The target is a RidA family protein from Alphaproteobacteria, and its sequence may represent a single domain. The binding site is a patch of helical surface and adjoining loops.

Target sequence: MSARDRKPVFYGSAPPYPISRAVRAGDFVITCAMGDRAFAPEEAVYDADGRPLATGRRLREVTFAEEVHGTFRAVSAALAEAGCTLADVIDVQVWLRDPRDFHEMNRIYEQYFTTNRPVRSVFRNDFMFEFRIEMKVVAYKPL

The starting binder is a 76-residue minibinder: NKAAEELRGKSSPGSILDVLGRHGYNLAAVVQVMTDDNVEKVKAALIEVVEKGADPEEVFARYGFDPEHLADFYAR

Predicted structure:
């Protein structure tokens, strides 16, 4: 069966949100955008009815560097659901809340992508959750 | 060695990864295996690798792990 004959396969759930964490379409795997501890119940900002939680804020005791590492952990976990690793990534989108974090983000980023570095876009963004960074990736891995 | 000593003082996944990155190790394989539930086991394997300069594939296999690209741990 050729790649164009394969139906998309969806991986991971993110309750209460109506999304998948990854999808395979042929030889490509695409993740949702995510941050550190994305979709962890203890990091919830909204209840099931969409109301803000009084205690749902992420703890502010982690450094930006630790948040970057956590974001890579989340992305790696989503890729693993589709049988991919960071080595399979060809394209990365990065969102930063504060452009002044660009240099520190790059210092950490290069520890995860050391050879055959993916193409990349970096944007400024206010997030729907209390993040300083989110990432979304496209991987290429033929079956 | 300094990387091993620093690792012993850290207990969270993010802090452990940050130590390794500052010492020039490749993090892609480590992030593949590390979870909130196995951090101490992964840390112990990392300390052995870094302290002894051991083969990461052999050490991690003994700890029950088999991540892809673990041979790249020493490469930059």
């Amino acid at each position: 069966m050729s790649a164009r004959d394969r139906k998309p396969v969806f991986y991971g759930s993110a309750p209460p949100y109506p999304i998948s964490r990854a999808v395979r379409a042929g030889d490509f795997v695409i993740t949702c955008a995510m941050g550190d501890r994305a979709f962890a119940p203890e990091e919830a900002v909204y209840d099931a009815d969409g109301r803000p939680l009084a205690t749902g804020r992420r703890l502010r005791e982690v450094t930006f560097a630790e948040e970057v590492h956590g974001t890579f952990r989340a992305v790696s976990a989503a890729l693993a659901e589709a049988g991919c690793t960071l080595a399979d990534v060809i394209d990365v989108q990065v969102w930063l809340r504060d452009p002044r974090d660009f240099h520190e983000m790059n210092r950490i980023y290069e520890q995860y992508f050391t050879t055959n570095r993916p193409v990349r876009s970096v944007f400024r963004n206010d997030f729907m959750f209390e993040f300083r960074i989110e990432m979304k990736v496209v991987a290429y891995k033929p079956l | 060695n300094k990387a091993a000593e620093e690792l012993r003082g850290k207990s969270s996944p993010g802090s452990i990864l940050d130590v390794l990155g500052r010492h020039g190790y490749n993090l892609a394989a480590v992030v593949q295996v590390m979870t909130d539930d196995n951090v101490e086991k992964v840390k112990a394997a990392l300390i052995e690798v870094v302290e002894k300069g051991a083969d990461p594939e052999e050490v991690f296999a003994r700890y029950g792990f088999d991540p892809e690209h673990l041979a790249d741990f020493y490469a930059r």

The site includes target Glu66, His69, Phe72, Arg73, Ser76, Gln111 and Tyr112 in helices, and Arg37, Thr85 and Thr114 in loops. All structures and binding outcomes here are computed, and none is measured. Each mutant carries one binder substitution and is compared with the running best, initially the starting design.

Consider p.Leu17His, in binder helix 2, where leucine packs against target His69 and Arg73. The predicted affinity is greatly lowered. Histidine keeps these neighbors and hydrogen-bonds to target Tyr112, but binder Asn26 and Glu68 lose their links to the target. The new bond probably cannot compensate for placing a polar ring in a nonpolar packing position.

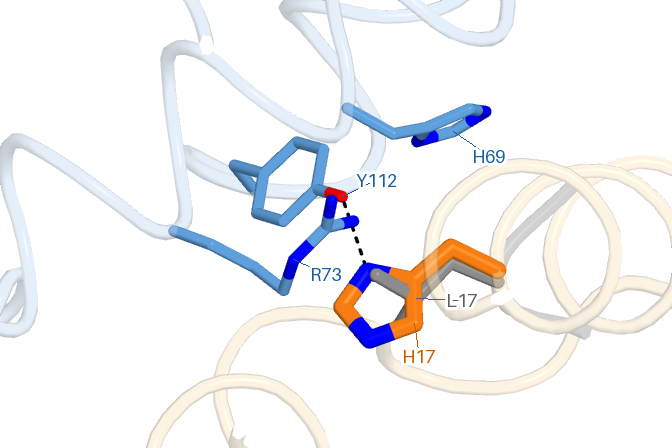
Close-up of p.Leu17His with target His69, Arg73 and Tyr112, showing the old side chain in gray, the new one in orange and target residues in blue. Here and below, any dashes link polar atoms that lie close in one sampled model; the text goes by what most predictions agree on, which may be fewer bonds.

Under p.Leu17Asp, which replaces the same leucine against target His69 and Arg73, predicted binding is far worse. The mutant cannot be placed on the target with confidence, so its contacts are unknown. Burying a short, charged side chain is plausibly costly, even near an arginine.

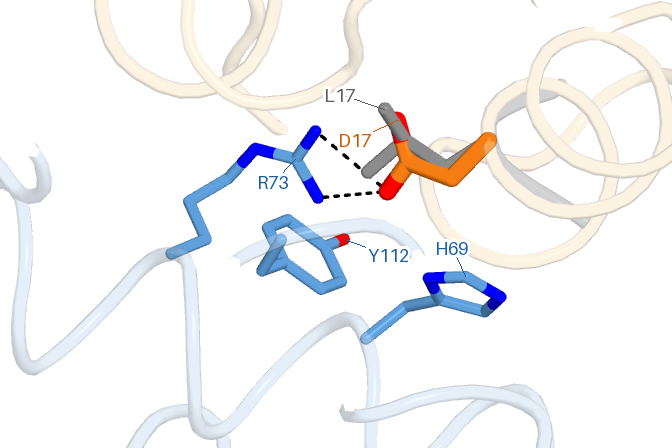
Close-up of p.Leu17Asp with target His69, Arg73 and Tyr112.

Binder Val31, in helix 3, rests against target Arg73, Ser76 and Tyr112. Placed in the running best, p.Val31Ile unfavorably shifts predicted binding. Isoleucine additionally reaches target Phe72, and binder Gln32 hydrogen-bonds to target Ser76, but binder Asn26 and Glu68 disengage. The extra methyl group may push the binder slightly out of register.

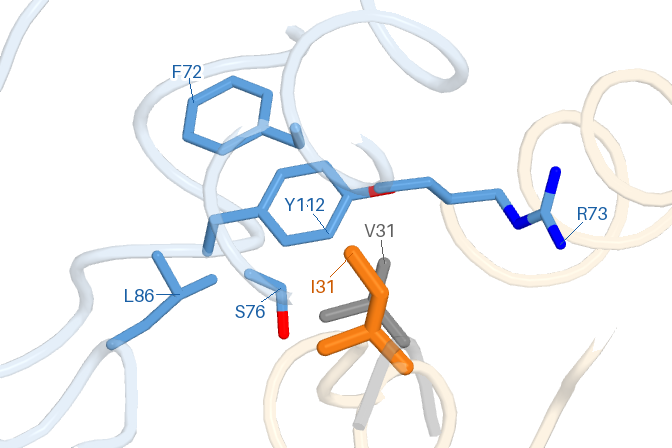
Close-up of p.Val31Ile with target Phe72, Arg73, Ser76 and Tyr112.

Binder Leu27, in a loop, packs on target Gln111 and Tyr112 and forms a main-chain hydrogen bond with Gln111. Given p.Leu27Ser, modelled binding drops. Serine retains only the Tyr112 contact, and despite new contacts elsewhere, binder Asp18 and Asn26 lose their hydrogen bonds to the target. Leucine's size and shape probably hold this loop in place.

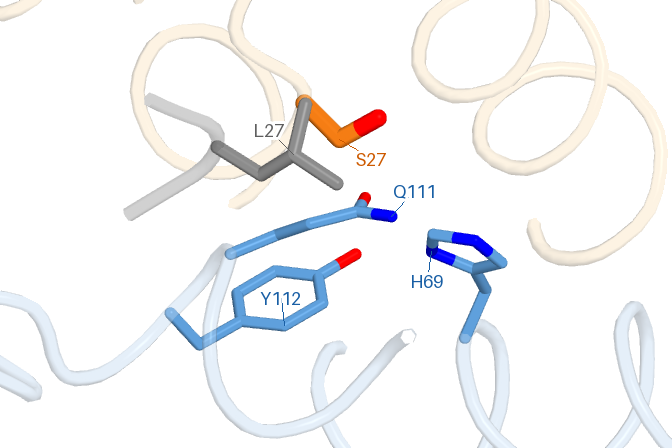
Close-up of p.Leu27Ser with target His69, Gln111 and Tyr112.

Consider p.Gly14Asp, in binder helix 2, where glycine only grazes target Glu66 and His69. The predicted affinity is raised, and this mutant becomes the running best. Aspartate packs against both residues, hydrogen-bonds to the backbone of target Gly70 and forms a salt bridge with target Arg73. Binder Asp18 also gains a backbone hydrogen bond with target His69. Filling this space with well-partnered polar atoms apparently outweighs repulsion from nearby target Asp36.

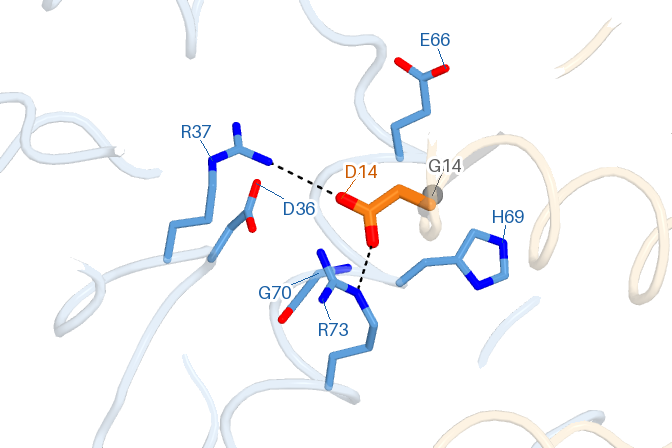
Close-up of p.Gly14Asp with target Asp36, Glu66, His69, Gly70 and Arg73.

Binder Val33, in helix 3, makes no lasting contact with the target. Under p.Val33Asn, predicted binding is worse. Asparagine makes none either, and the backbone bond between binder Asp18 and target His69 disappears. The cause may lie within the binder, since asparagine is polar and generally poor in helices.

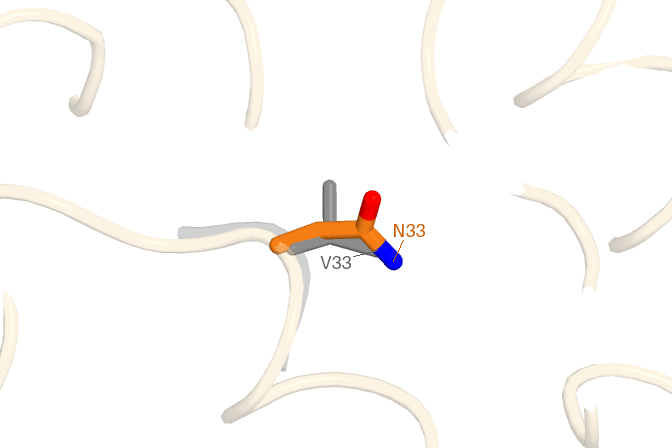
Close-up of p.Val33Asn, with no target residue near enough to draw.

Binder Glu57, in helix 5, also lies away from the target. The charge reversal p.Glu57Arg shifts computed binding unfavorably. Arginine finds no target partner, and the contacts do not explain the result.

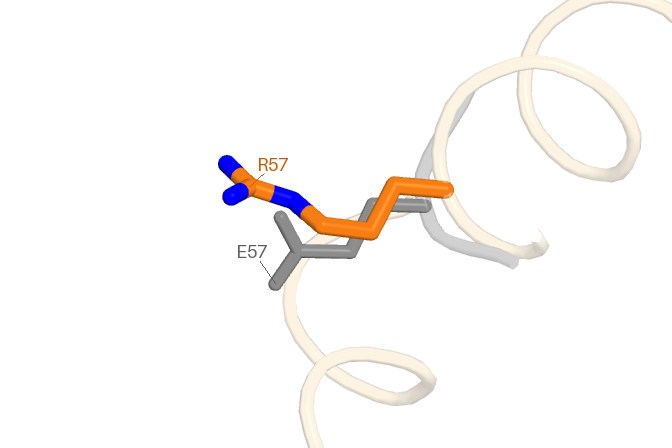
Close-up of p.Glu57Arg, with no target residue in range.

Binder Pro13, in helix 2, leans against target Arg73. Given p.Pro13Trp, predicted binding drops steeply. Tryptophan still touches Arg73, but that arginine loses its salt bridge with binder Asp36, binder Asp18 loses its backbone bond, and binder Glu68 lies close to the like charge of target Asp88. The large indole may crowd the arginine, or the helix may depend on proline's rigidity.

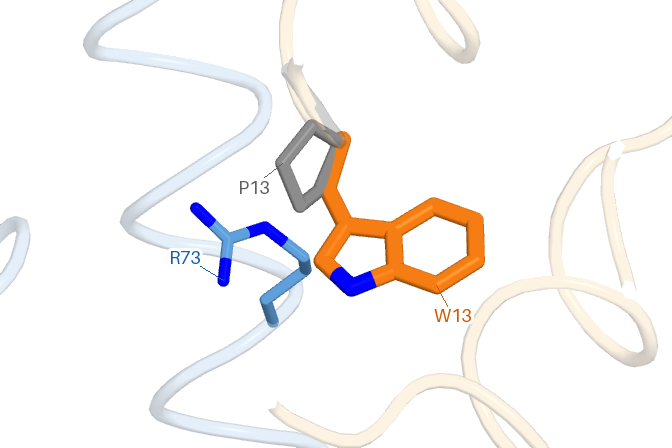
Close-up of p.Pro13Trp with target Arg73.

Consider p.His69Lys, at a binder loop histidine that lightly brushes target Thr85. The predicted affinity is lowered. Lysine has no persistent target contact, and the backbone bond of binder Asp18 is lost. A flexible chain may sit less well at this edge than a compact ring.

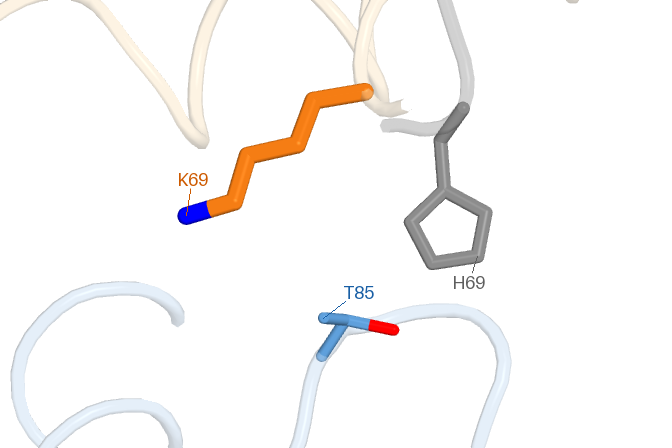
Close-up of binder p.His69Lys with target Thr85.

Under p.His69Gln, which gives the same binder position beside target Thr85 a neutral amide, modelled binding is worse. Glutamine also fails to settle on the target. Lysine's charge is therefore unlikely to be the whole explanation, and the ring itself may matter, although its contact is slight.

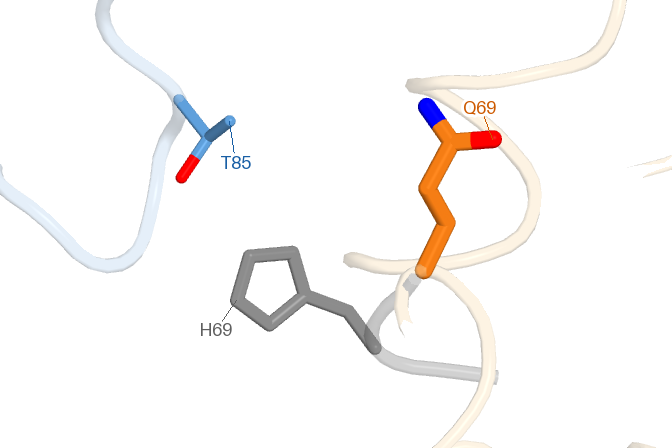
Close-up of binder p.His69Gln with target Thr85.

Binder Tyr25, in a loop, makes only glancing contact with target Gln111. Placed in the running best, p.Tyr25Asp causes a large unfavorable shift in predicted binding. Aspartate is equally peripheral, and binder Asp18 loses its backbone bond. Direct contacts explain little, so the tyrosine may instead support the loop that presents binder Asn26 and Leu27.

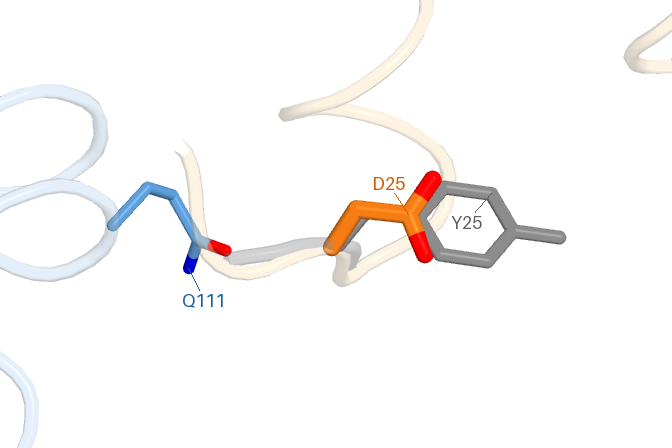
Close-up of p.Tyr25Asp with target Gln111.

Binder Lys52, in helix 4, has no stable contact with the target. Given p.Lys52Glu, predicted binding rises, and this mutant, which retains p.Gly14Asp, becomes the running best. Glutamate likewise stays clear of the target. Elsewhere, binder Val31 reaches target Phe72, binder Asp36 exchanges target Arg73 for Arg37 as its salt-bridge partner, and binder Asp18 loses its backbone bond. The benefit is presumably indirect, perhaps through overall charge or helix stability.

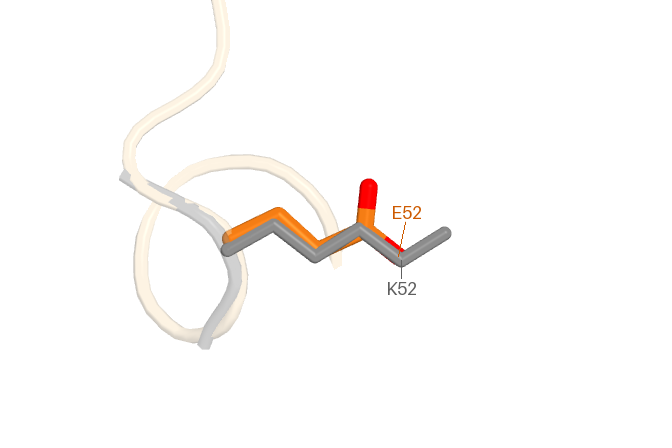
Close-up of p.Lys52Glu, with no target residue near enough to draw.

Consider p.Asp18Tyr, in binder helix 2, where aspartate still packs against and hydrogen-bonds to target His69. The predicted affinity is greatly lowered. Tyrosine lies against target Ala65 instead, and binder Val31 parts from target Phe72, while binder Asp36 regains target Arg73. The ring seems too large to reproduce the short polar link to the histidine.

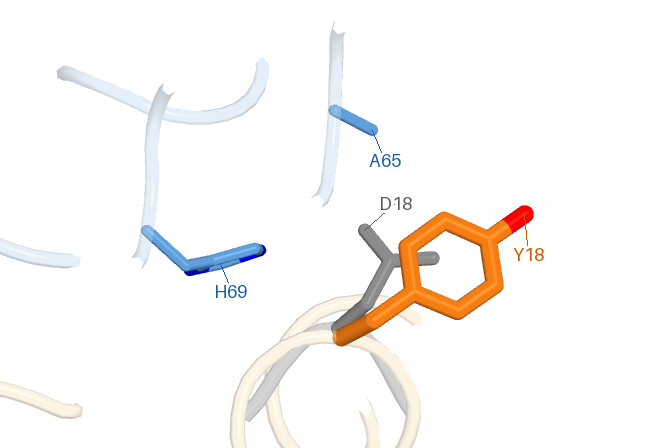
Close-up of p.Asp18Tyr with target Ala65 and His69.

Under p.Tyr25Asn, at the binder tyrosine that skims target Gln111, computed binding is far worse. Asparagine also only skims it. Binder Asp36 regains target Arg73, but binder Val31, Glu68 and His69 lose packing against target Phe72, Thr85 and Ala87, respectively. Because neutral and acidic replacements both fare badly, loss of the aromatic ring is a likelier cause than charge.

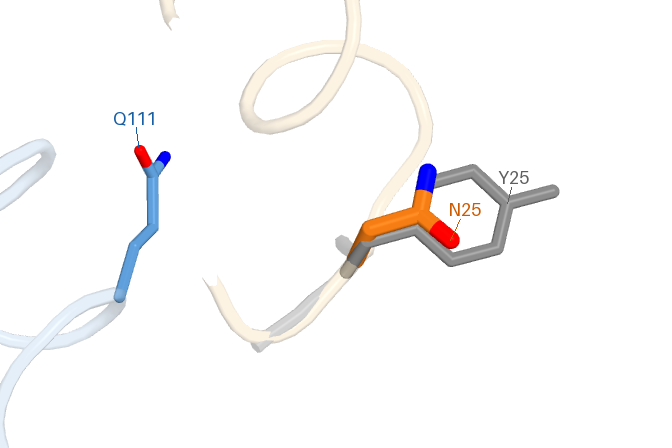
Close-up of p.Tyr25Asn with target Gln111.

Binder Asp36, in a loop, forms a salt bridge with target Arg37. Placed in the running best, p.Asp36Phe leaves predicted binding about where it was, and it is not carried forward. Phenylalanine packs against the same arginine, a contact that may roughly offset the lost ion pair.

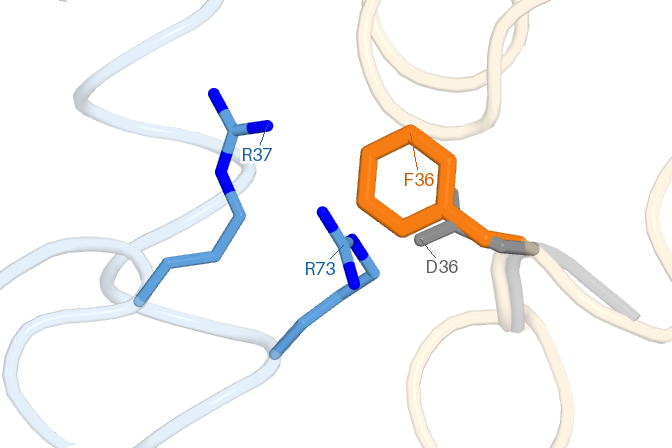
Close-up of binder p.Asp36Phe with target Arg37 and Arg73.

Given p.Leu17Ala, which shortens the binder side chain lying against target His69 and Arg73, modelled binding drops sharply. Alanine touches only His69, and binder Val31 loses target Phe72. Together with the histidine and aspartate mutants, this suggests that the position needs both bulk and nonpolar character.

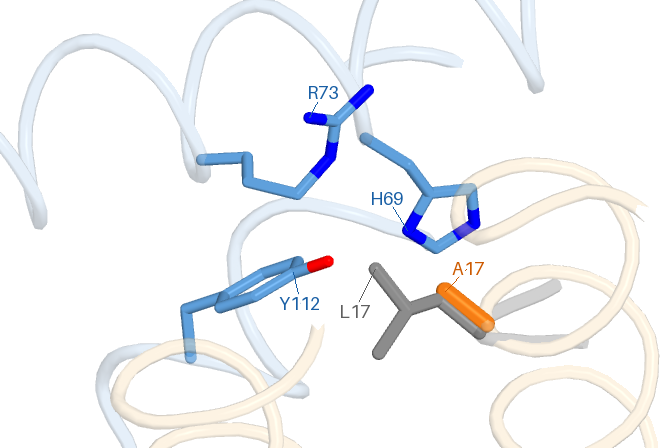
Close-up of p.Leu17Ala with target His69, Arg73 and Tyr112.

Consider p.Leu27Phe, at the binder leucine that packs on target Gln111 and Tyr112 and bonds to the Gln111 backbone. The predicted affinity is greatly lowered. Phenylalanine keeps the packing and adds target His69, and binder Asp36 regains target Arg73. However, the main-chain bond is lost, as are the hydrogen bonds of binder Asp18 and Asn26 and the contact of binder Val31 with target Phe72. Smaller and larger residues both disrupt these hydrogen bonds, which suggests a close steric fit.

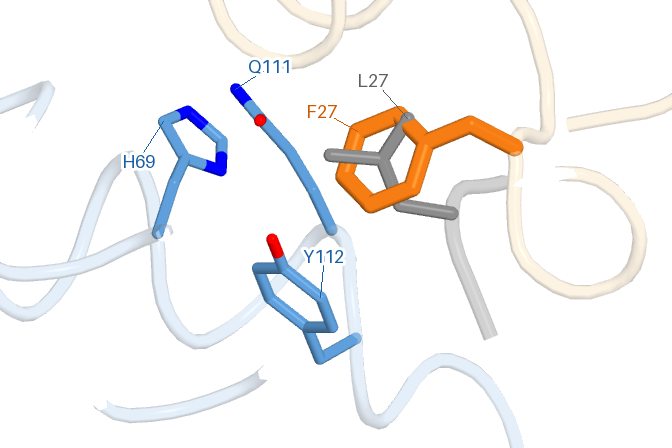
Close-up of p.Leu27Phe with target His69, Gln111 and Tyr112.

The best design overall carries p.Gly14Asp and p.Lys52Glu. It is predicted to bind far better than the starting design, with a confidently modelled interface.

Final sequence: NKAAEELRGKSSPDSILDVLGRHGYNLAAVVQVMTDDNVEKVKAALIEVVEEGADPEEVFARYGFDPEHLADFYAR

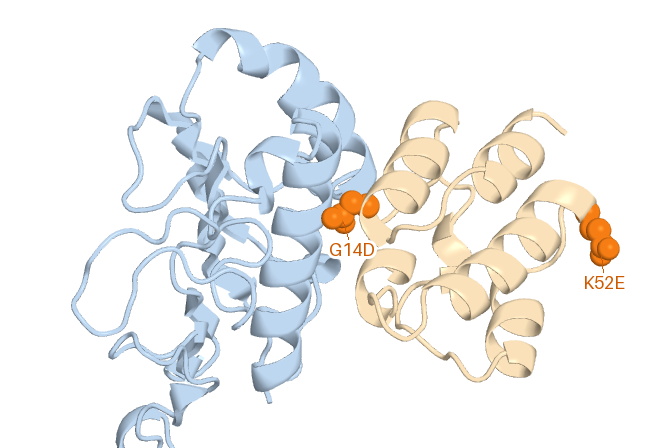
The whole final complex, with the target in pale blue, the binder in pale orange and side chains that differ from the start as orange spheres.

The predictions favor a binder that fits closely around target His69, Arg73 and Tyr112. Medium-sized aliphatic side chains provide the packing: binder Leu17 against target His69 and Arg73, binder Leu27 against target Gln111 and Tyr112, and binder Val31 against target Phe72, Arg73, Ser76 and Tyr112. Short acidic side chains supply polar links, with binder Asp14 engaging target Arg73 and the Gly70 backbone, and binder Asp18 engaging target His69. The binder loop adds hydrogen bonds from Asn26 to target Thr114 and from the Leu27 main chain to target Gln111.

At the margins, the predictions favor keeping binder Pro13, Tyr25 and His69, whereas binder position 36 accepts either aspartate or phenylalanine against target Arg37. Away from the interface, they favor valine at binder position 33 and glutamate over the basic residues compared at 52 and 57. They disfavor small or polar residues at binder positions 17, 25 and 27, and added bulk at 13, 18, 27 and 31, even where it creates a new contact.